The target is a tail terminator from Bacillales, and the sequence used may cover just one domain of it.

Target sequence: MLTQHITDALASRLNSSFPGILLISREDAVPIPEPPYFQTELELAEFEPISQRRYAARFRFRIFYKPAAGQPVAGIMDEMLESLTELEVEGRPCRAAAVAWERPEREGAAAEEEYFSAEYVIQVSSDSAESVPKMQTLQQGGGLK

Starting design, a 73-residue minibinder: SAARVAERVLRQYLSMLENRLGKPESREEFAIWEAWFREVAAGASPEERRRLIRLFRRLRRAWRRARREEEAQ

In silico complex, binder last:
Amino acid sequence: MLTQHITDALASRLNSSFPGILLISREDAVPIPEPPYFQTELELAEFEPISQRRYAARFRFRIFYKPAAGQPVAGIMDEMLESLTELEVEGRPCRAAAVAWERPEREGAAAEEEYFSAEYVIQVSSDSAESVPKMQTLQQGGGLK
Amino acid sequence: SAARVAERVLRQYLSMLENRLGKPESREEFAIWEAWFREVAAGASPEERRRLIRLFRRLRRAWRRARREEEAQ
């Protein structure tokens, strides 16, 4: 529930900020469109107790951008920095705890794509504690840690 | 579910085409999208399938219009 809400908020923000760029999830079996497009990936979903009745839910996303042939990447990455500073989650603002354009090691790592990283922390009540997801890792399609 | 994902993605694509944002997929790429849609719809519940079919018909009409507009330029 909460994971889906924050994922939907991210998608909505990207759709409104970049209405001409189709967004797909790396976790889903969807055809790869012709560029330009975004691919999102939920890298991390963690839940930590803050107090007796509250916990912090931390979500970290990777957003990959595939430009149309010959189009630069930097302009979109700069716009993402501004756009992803704050999401609207269920009608309420959620400010990013961190946003960054990540450029992994280029040396010997042709497979390491650059991406935009966005992290959000939401404080929630534990009234329905059994609905709190366990800590999750990258590649959520059934992989839990 | 696969049907929920498909509905969301197809709605986004439809919205882009209806608002004339971005380029329409090529004929070859659209055929891939149609084949994928058929696969998802075949596995969907009757209610999900009905929504997906209606949505895809709208998408195909919008895609054809966008293709004609692009070719006229």
């Amino acid at each position: 529930m909460l994971t889906q809400h924050i994922t939907d908020a991210l998608a909505s923000r990207l759709n409104s900020s970049f209405p001409g760029i189709l967004l797909i999830s790396r976790e889903d079996a969807v055809p790869i469109p012709e560029p330009p497009y975004f691919q999102t990936e939920l890298e991390l979903a963690e839940f930590e107790p803050i107090s007796q009745r509250r916990y912090a839910a931390r979500f970290r996303f990777r957003i990959f951008y595939k430009p149309a042939a010959g189009q630069p990447v930097a302009g979109i990455m700069d716009e993402m920095l501004e756009s992803l500073t704050e999401l609207e989650v269920e009608g309420r603002p959620c400010r990013a705890a961190a946003v960054a354009w990540e450029r992994p090691e280029r040396e010997g790592a042709a497979a390491e794509e650059e991406y935009f990283s966005a992290e959000y922390v939401i404080q929630v009540s534990s009234d329905s504690a059994e609905s709190v997801p366990k800590m999750q890792t990258l590649q959520q399609g059934g992989g839990l840690k | 579910s696969a049907a929920r994902v498909a509905e969301r993605v197809l709605r986004q694509y439809l919205s882009m085409l209806e608002n004339r944002l971005g380029k329409p997929e090529s004929r070859e790429e659209f055929a891939i999208w149609e084949a994928w849609f058929r696969e998802v719809a075949a596995g969907a519940s009757p209610e999900e399938r009905r929504r997906l079919i209606r949505l895809f018909r709208r998408l195909r009409r919008a895609w054809r219009r966008a293709r004609r507009e692009e070719e006229a330029q």

The target site takes in a helix bearing Gln4, Asp8 and Asn15, a loop from Phe18 to Leu22, the strand residues Leu23 and Ile24, and a proline-rich loop from Asp28 to Pro36. The binder faces it with its first two helices and the loop between them. All structures and outcomes here are computed predictions, not experimental measurements. Each variant is built on and compared with the working design, the best so far, which changes only where stated.

The first variant, M16Y, replaces a methionine in binder helix 1 that lies against target Gly20, Ile21 and Leu22. Predicted affinity decreases sharply. No reliable complex emerges, so the cause is uncertain; a rigid ring may be hard to accommodate in this background.

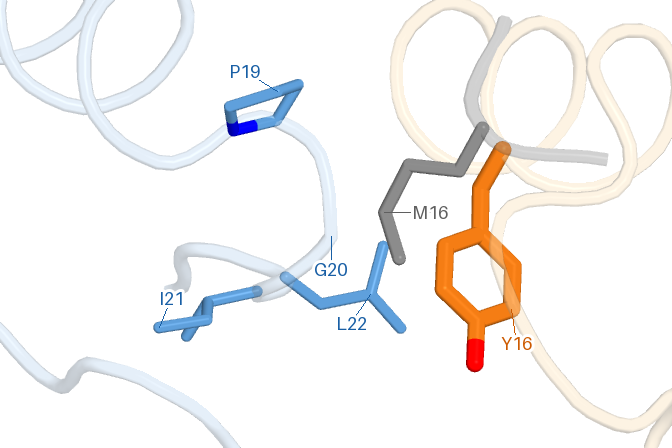
M16Y beside target Pro19 to Leu22, with the old side chain gray, the new one orange and target residues blue. These views use one predicted model apiece and draw its polar contacts as dashes; the text counts only contacts that most of the models share.

R8G, M16L, I32V and W33Y come together. Binder Arg8 forms a salt bridge with target Asp8, Met16 covers target Gly20 to Leu22, Ile32 meets target Pro31, and Trp33 spans target Leu22, Val30, Pro31 and Pro33. The variant is expected to be a much weaker binder. Its placement is unresolved, and shrinking several contacting side chains at once may remove too much interface.

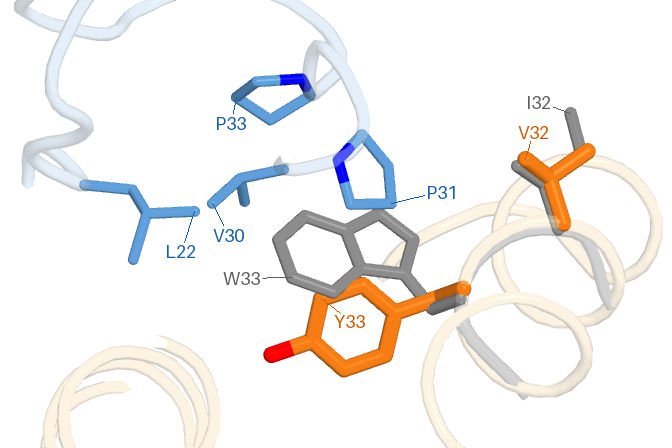
W33Y and I32V, overlaid on the working design's pose, with target Leu22, Val30, Pro31 and Pro33.

W33F alone changes the helix 2 tryptophan that rests on those nonpolar target residues. This is predicted to impair binding severely, leaving no dependable pose. Phenylalanine remains aromatic but is smaller, which suggests that this patch needs the breadth of an indole ring.

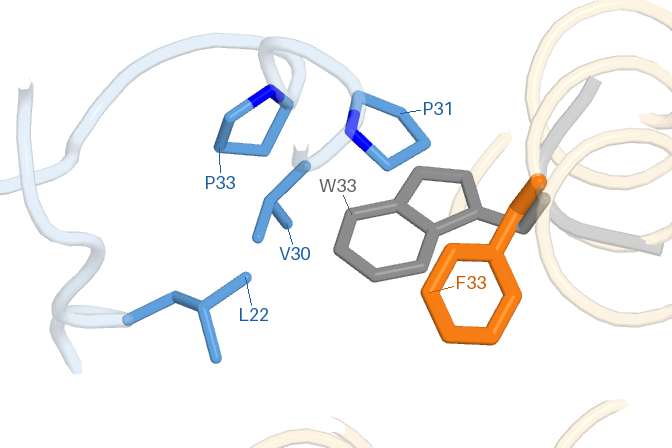
W33F, overlaid on the working design's pose, with target Leu22, Val30, Pro31 and Pro33.

L21F alters a binder loop leucine that touches target Pro19. Predicted affinity falls steeply, and the binder cannot be placed with confidence. The ring may crowd the loop, although no contacts are available to confirm this.

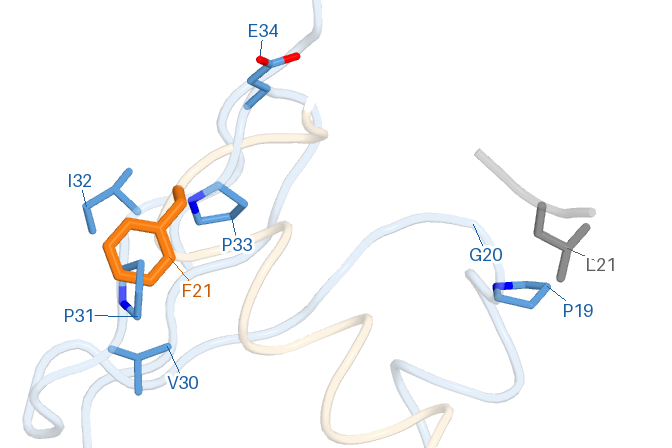
L21F, overlaid on the working design's pose, near target Pro19, Gly20 and Val30 to Glu34.

R8Q neutralizes the binder arginine paired with target Asp8. The result is expected to be a weaker binder. Gln8 only grazes that aspartate, and the binder loop gains a contact with target Gly20 but loses one with Pro33 and a hydrogen bond to Glu34. The salt bridge probably helps steady this design.

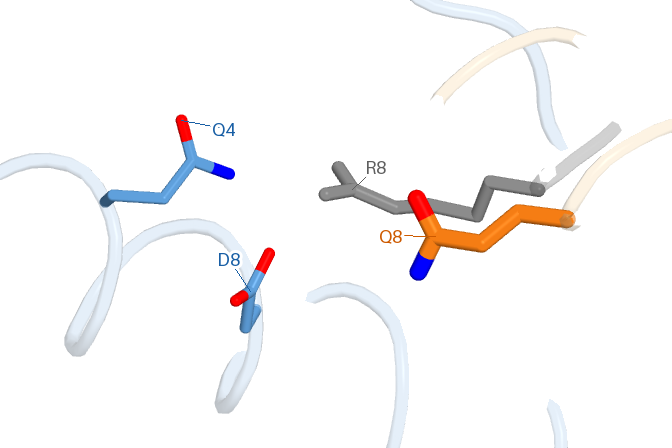
R8Q with target Gln4 and Asp8.

The next variant combines V5Y, E25K, W33L and W36F. Binder Val5 touches target Asp28, Glu25 lies against target Pro33 and Glu34, and the tryptophans both cover target Val30 and Pro31, with Trp36 also hydrogen bonding to the target Ala29 backbone. Predicted affinity decreases greatly. No credible pose remains, and any benefit of a lysine near target Glu34 may be outweighed by losing both indoles.

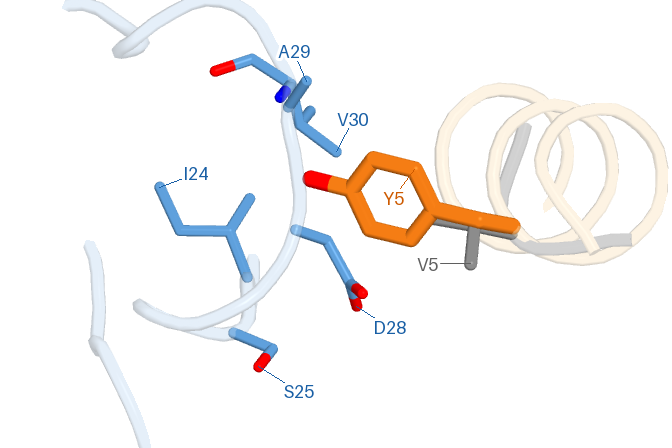
V5Y, overlaid on the working design's pose, with target Ile24, Ser25 and Asp28 to Val30.

Y13R, E25D, S26W and E29Y follow. Binder Tyr13 just brushes target Leu22, while Glu25, Ser26 and Glu29 surround target Glu34, the serine hydrogen bonding to it. Together they are predicted to impair binding severely. The complex is too uncertain to read, though a bulky tryptophan may be a poor substitute for the serine hydroxyl.

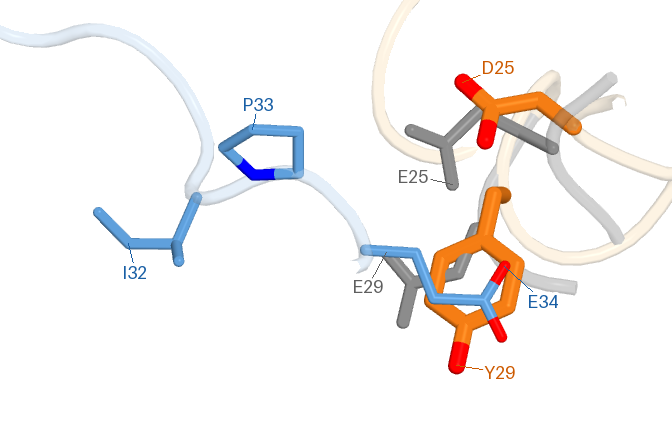
E25D and E29Y with target Ile32, Pro33 and Glu34.

Another variant carries R4K, Q12F, L21M and S26D. Binder Arg4 has no steady partner, Gln12 hydrogen bonds to target Asn15 and the backbone of Ile21 and Leu23, Leu21 touches target Pro19, and Ser26 bonds to target Glu34. A much weaker binder is expected, with no trustworthy pose. Phenylalanine cannot make the glutamine's hydrogen bonds, and aspartate would bring negative charge toward target Glu34; either could contribute.

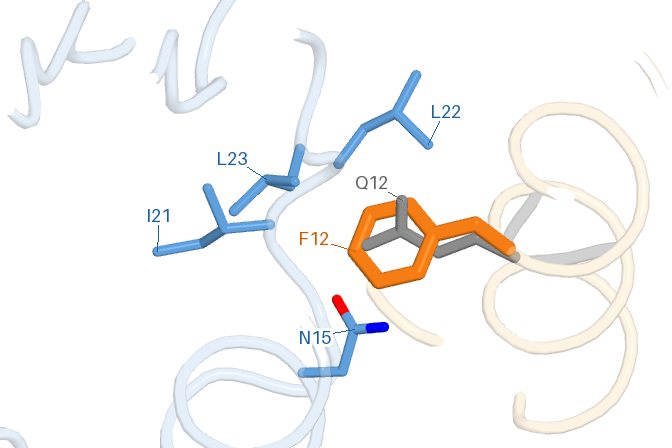
Q12F, overlaid on the working design's pose, with target Asn15 and Ile21 to Leu23.

E29V replaces a helix 2 glutamate that rests against target Glu34, close to its like charge. Predicted affinity increases, and this becomes the working design. Val29 keeps the contact without the charge, so relief of repulsion is the likely reason.

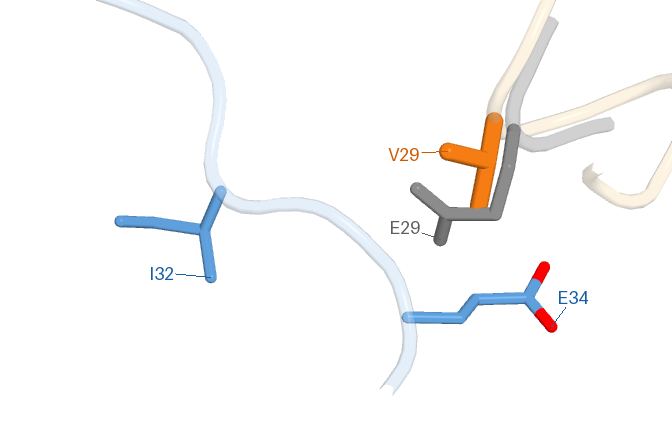
E29V with target Ile32 and Glu34.

M16Y is now combined with G22Q, E25Q and W63H. Binder Met16 lies on target Gly20 to Leu22, Glu25 bonds to the backbone of target Glu34 while sitting near its charge, and Gly22 and Trp63 have no steady partners. The set is predicted to improve binding, and all four mutations are carried forward.

Binder Tyr16 keeps the methionine's contacts, reaches target Pro19 and hydrogen bonds to target Asn15. Gln22 meets target Leu22, Gln25 keeps its contacts without the repulsion, and His63 makes no steady contact. Binder Leu21 lets go of target Pro19, and Trp33 of target Leu22. No single mutation can be credited, and the earlier result for M16Y alone suggests that the tyrosine's effect depends on its surroundings.

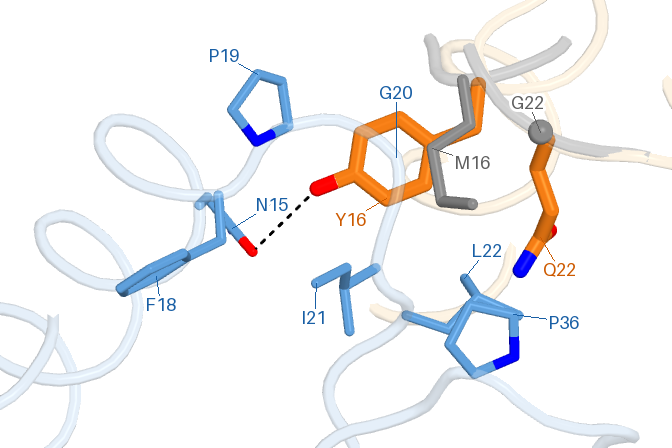
M16Y and G22Q with target Asn15, Phe18 to Leu22 and Pro36.

R4K, R8A, Y16L and Q22I are tried next. In the working design, binder Arg4 touches target Gln4 and holds the salt bridge to Asp8, while Arg8 only skims target Asp28. Binder Tyr16 and Gln22 sit on the target loop ending at Leu22. Predicted affinity decreases. Lys4 and Ala8 lack steady contacts, Leu16 retains only target Leu22, and Ile22 shifts to target Gly20. Binder Trp33 regains target Leu22 and Val30, but apparently not enough to offset the lost salt bridge and tyrosine contacts.

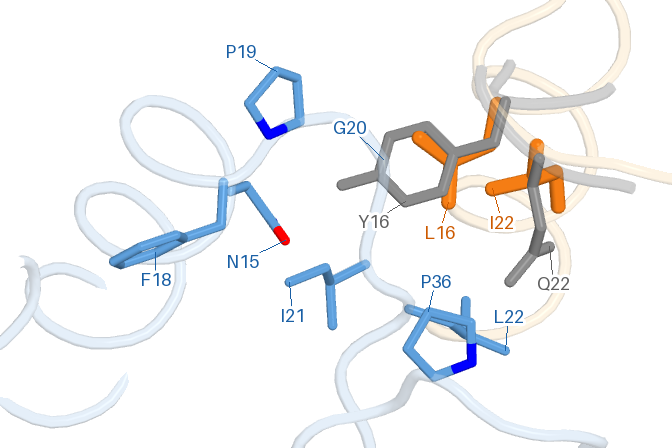
Y16L and Q22I with target Asn15, Phe18 to Leu22 and Pro36.

R4K recurs with V5L, Q12H and V29I. Binder Arg4 pairs with target Asp8, Val5 touches target Asp28, Val29 touches target Glu34, and Gln12 lies on target Leu22 and Leu23, bonding to the latter's backbone. This variant is expected to be a far weaker binder. Leu5 adds target Val30 and Ile29 keeps its partner, but Lys4 disengages and His12 leaves both leucines for target Asn15. Losing the backbone bond and salt bridge plausibly dominates.

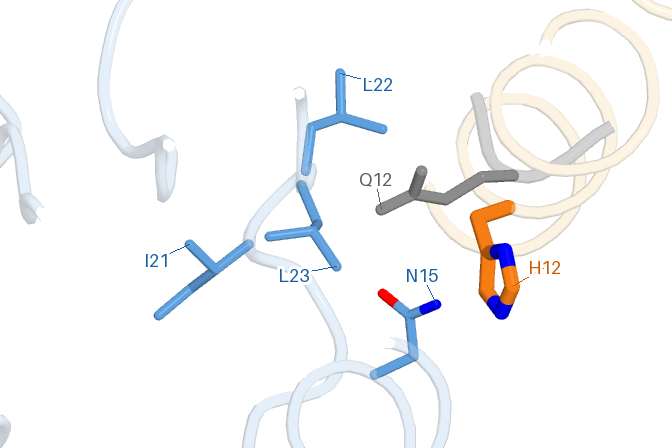
Q12H with target Asn15 and Ile21 to Leu23.

R4N, Y16N, S26E and I32W change the binder residues facing target Asp8, the Pro19 to Leu22 stretch, Glu34 and Pro31, respectively. They are predicted to impair binding greatly. Asn4 has no steady partner, Asn16 holds only target Gly20, and Trp32 hardly reaches target Pro31. Glu26 trades the serine's hydrogen bonding for a like charge beside target Glu34, probably compounding the lost packing.

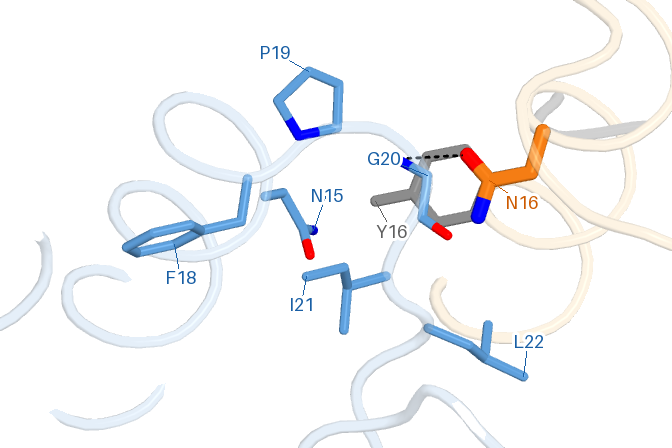
Y16N with target Asn15 and Phe18 to Leu22.

A6V, Y16L, Q22A and W33L form the next variant. Binder Ala6 has no steady contact, Tyr16 and Gln22 share target Leu22, and Trp33 covers target Pro31 and Pro33. Predicted affinity drops sharply, and no convincing complex forms. Smaller side chains may leave both target loops poorly covered.

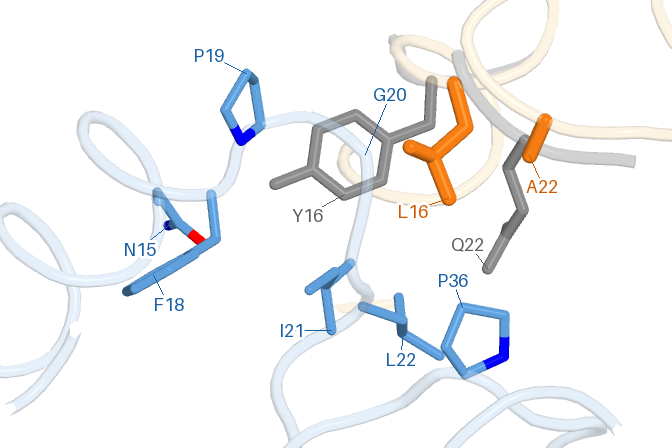
Y16L and Q22A with target Asn15, Phe18 to Leu22 and Pro36.

R4Q, V5N, Q12Y and W36F act on the binder's partners for target Asp8, Asp28, Leu23 and Ala29, respectively. A far weaker binder is expected. Asn5 gains a hydrogen bond to target Asp28, but Gln4 disengages, Tyr12 moves to target Ala11 and Asn15, and Phe36 packs without bonding to target Ala29. Losing the salt bridge and backbone hydrogen bonds likely outweighs the gain.

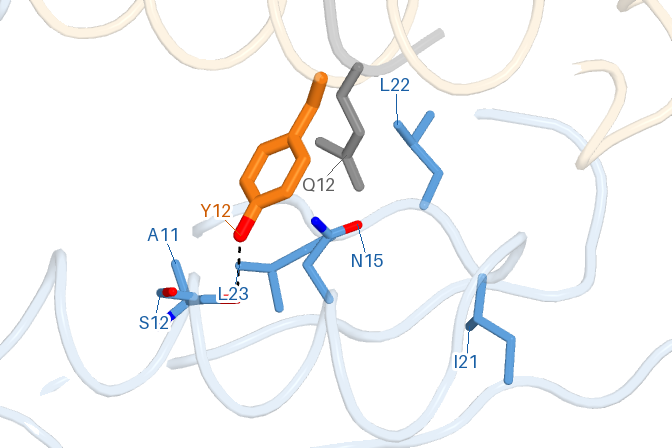
Q12Y with target Ala11, Ser12, Asn15 and Ile21 to Leu23.

I32A trims a helix 2 isoleucine that touches target Pro31. Predicted affinity is essentially unchanged, and the working design keeps Ile32. Alanine still reaches the proline and a few contacts appear elsewhere, suggesting that bulk is dispensable here.

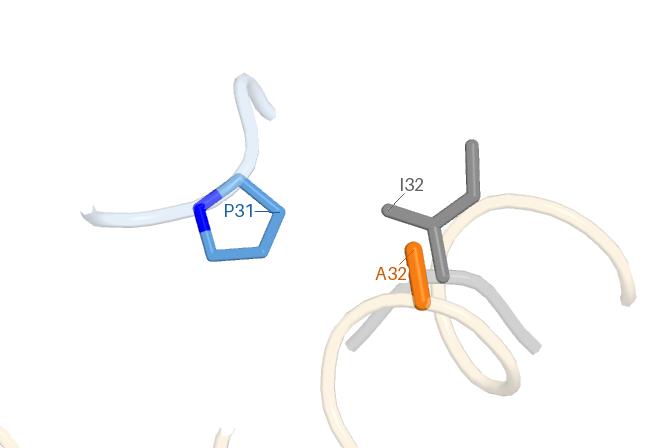
I32A with target Pro31.

Q12R, Y16L, I32L and W36L are introduced together. Binder Gln12 and Tyr16 hydrogen bond to target Leu23 and Asn15, respectively, while Ile32 and Trp36 lie on target Pro31. The combination is predicted to impair binding severely. No pose is reliable, perhaps because both helices give up hydrogen bonds and aromatic surface.

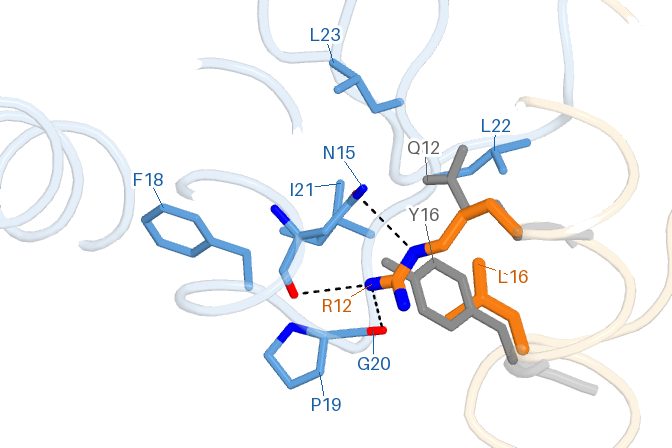
Q12R and Y16L with target Asn15 and Phe18 to Leu23.

R8A, L10F, S15N and R20G change binder positions with no steady target contact, apart from Arg8 grazing target Asp28. Predicted affinity increases, and all four enter the working design. None of the new side chains holds a steady contact, but binder Gln12 gains target Asn15, Gln22 bonds to the target Gly20 backbone, and Trp33 regains target Leu22. An indirect effect on the binder's shape is possible, though the contacts do not reveal which mutation matters.

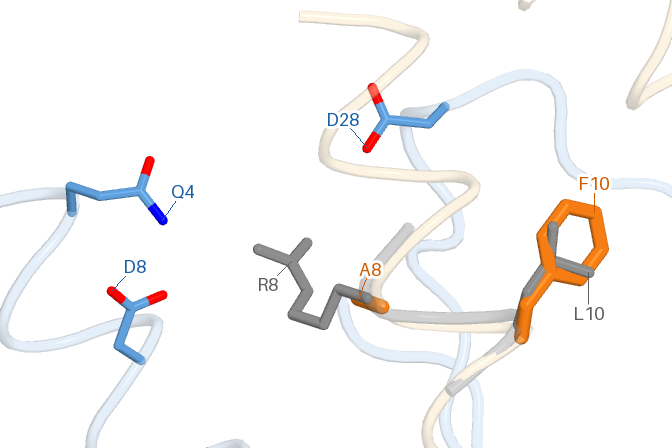
R8A and L10F with target Gln4, Asp8 and Asp28.

This design is the best overall, with a confidently modelled interface and much higher predicted affinity than the start.

Final design: SAARVAEAVFRQYLNYLENGLQKPQSREVFAIWEAWFREVAAGASPEERRRLIRLFRRLRRAHRRARREEEAQ

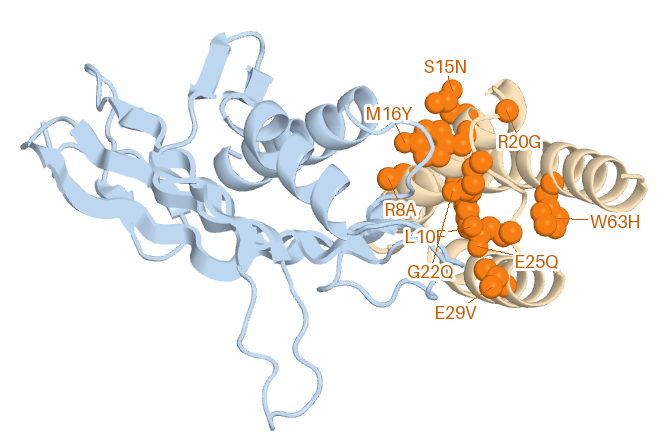
The final complex, with the target pale blue, the binder pale orange and side chains that differ from the start as orange spheres.

The predictions favor a binder that covers the target's nonpolar loops and hydrogen bonds to its exposed backbone. Binder position 33 needs tryptophan over target Leu22, Pro31 and Pro33. Trp36 on target Val30 and Pro31, and Gln12 bonding to the target Leu23 backbone, also appear important, although they are only changed in groups. Tyr16 suits target Asn15 and Pro19 to Leu22 in the later background, with Gln22 alongside. Valine serves at binder position 5, and position 32 can be small.

Around target Glu34, the predictions favor neutral side chains: Val29 for packing, and Gln25 and Ser26 for hydrogen bonds. An arginine paired with target Asp8 appears useful in earlier designs, but that pair is not among the final design's main contacts. The changes to avoid are acidic residues beside target Glu34, smaller replacements for the interface tryptophans, rings at binder position 12 and, at least in the starting background, phenylalanine at position 21.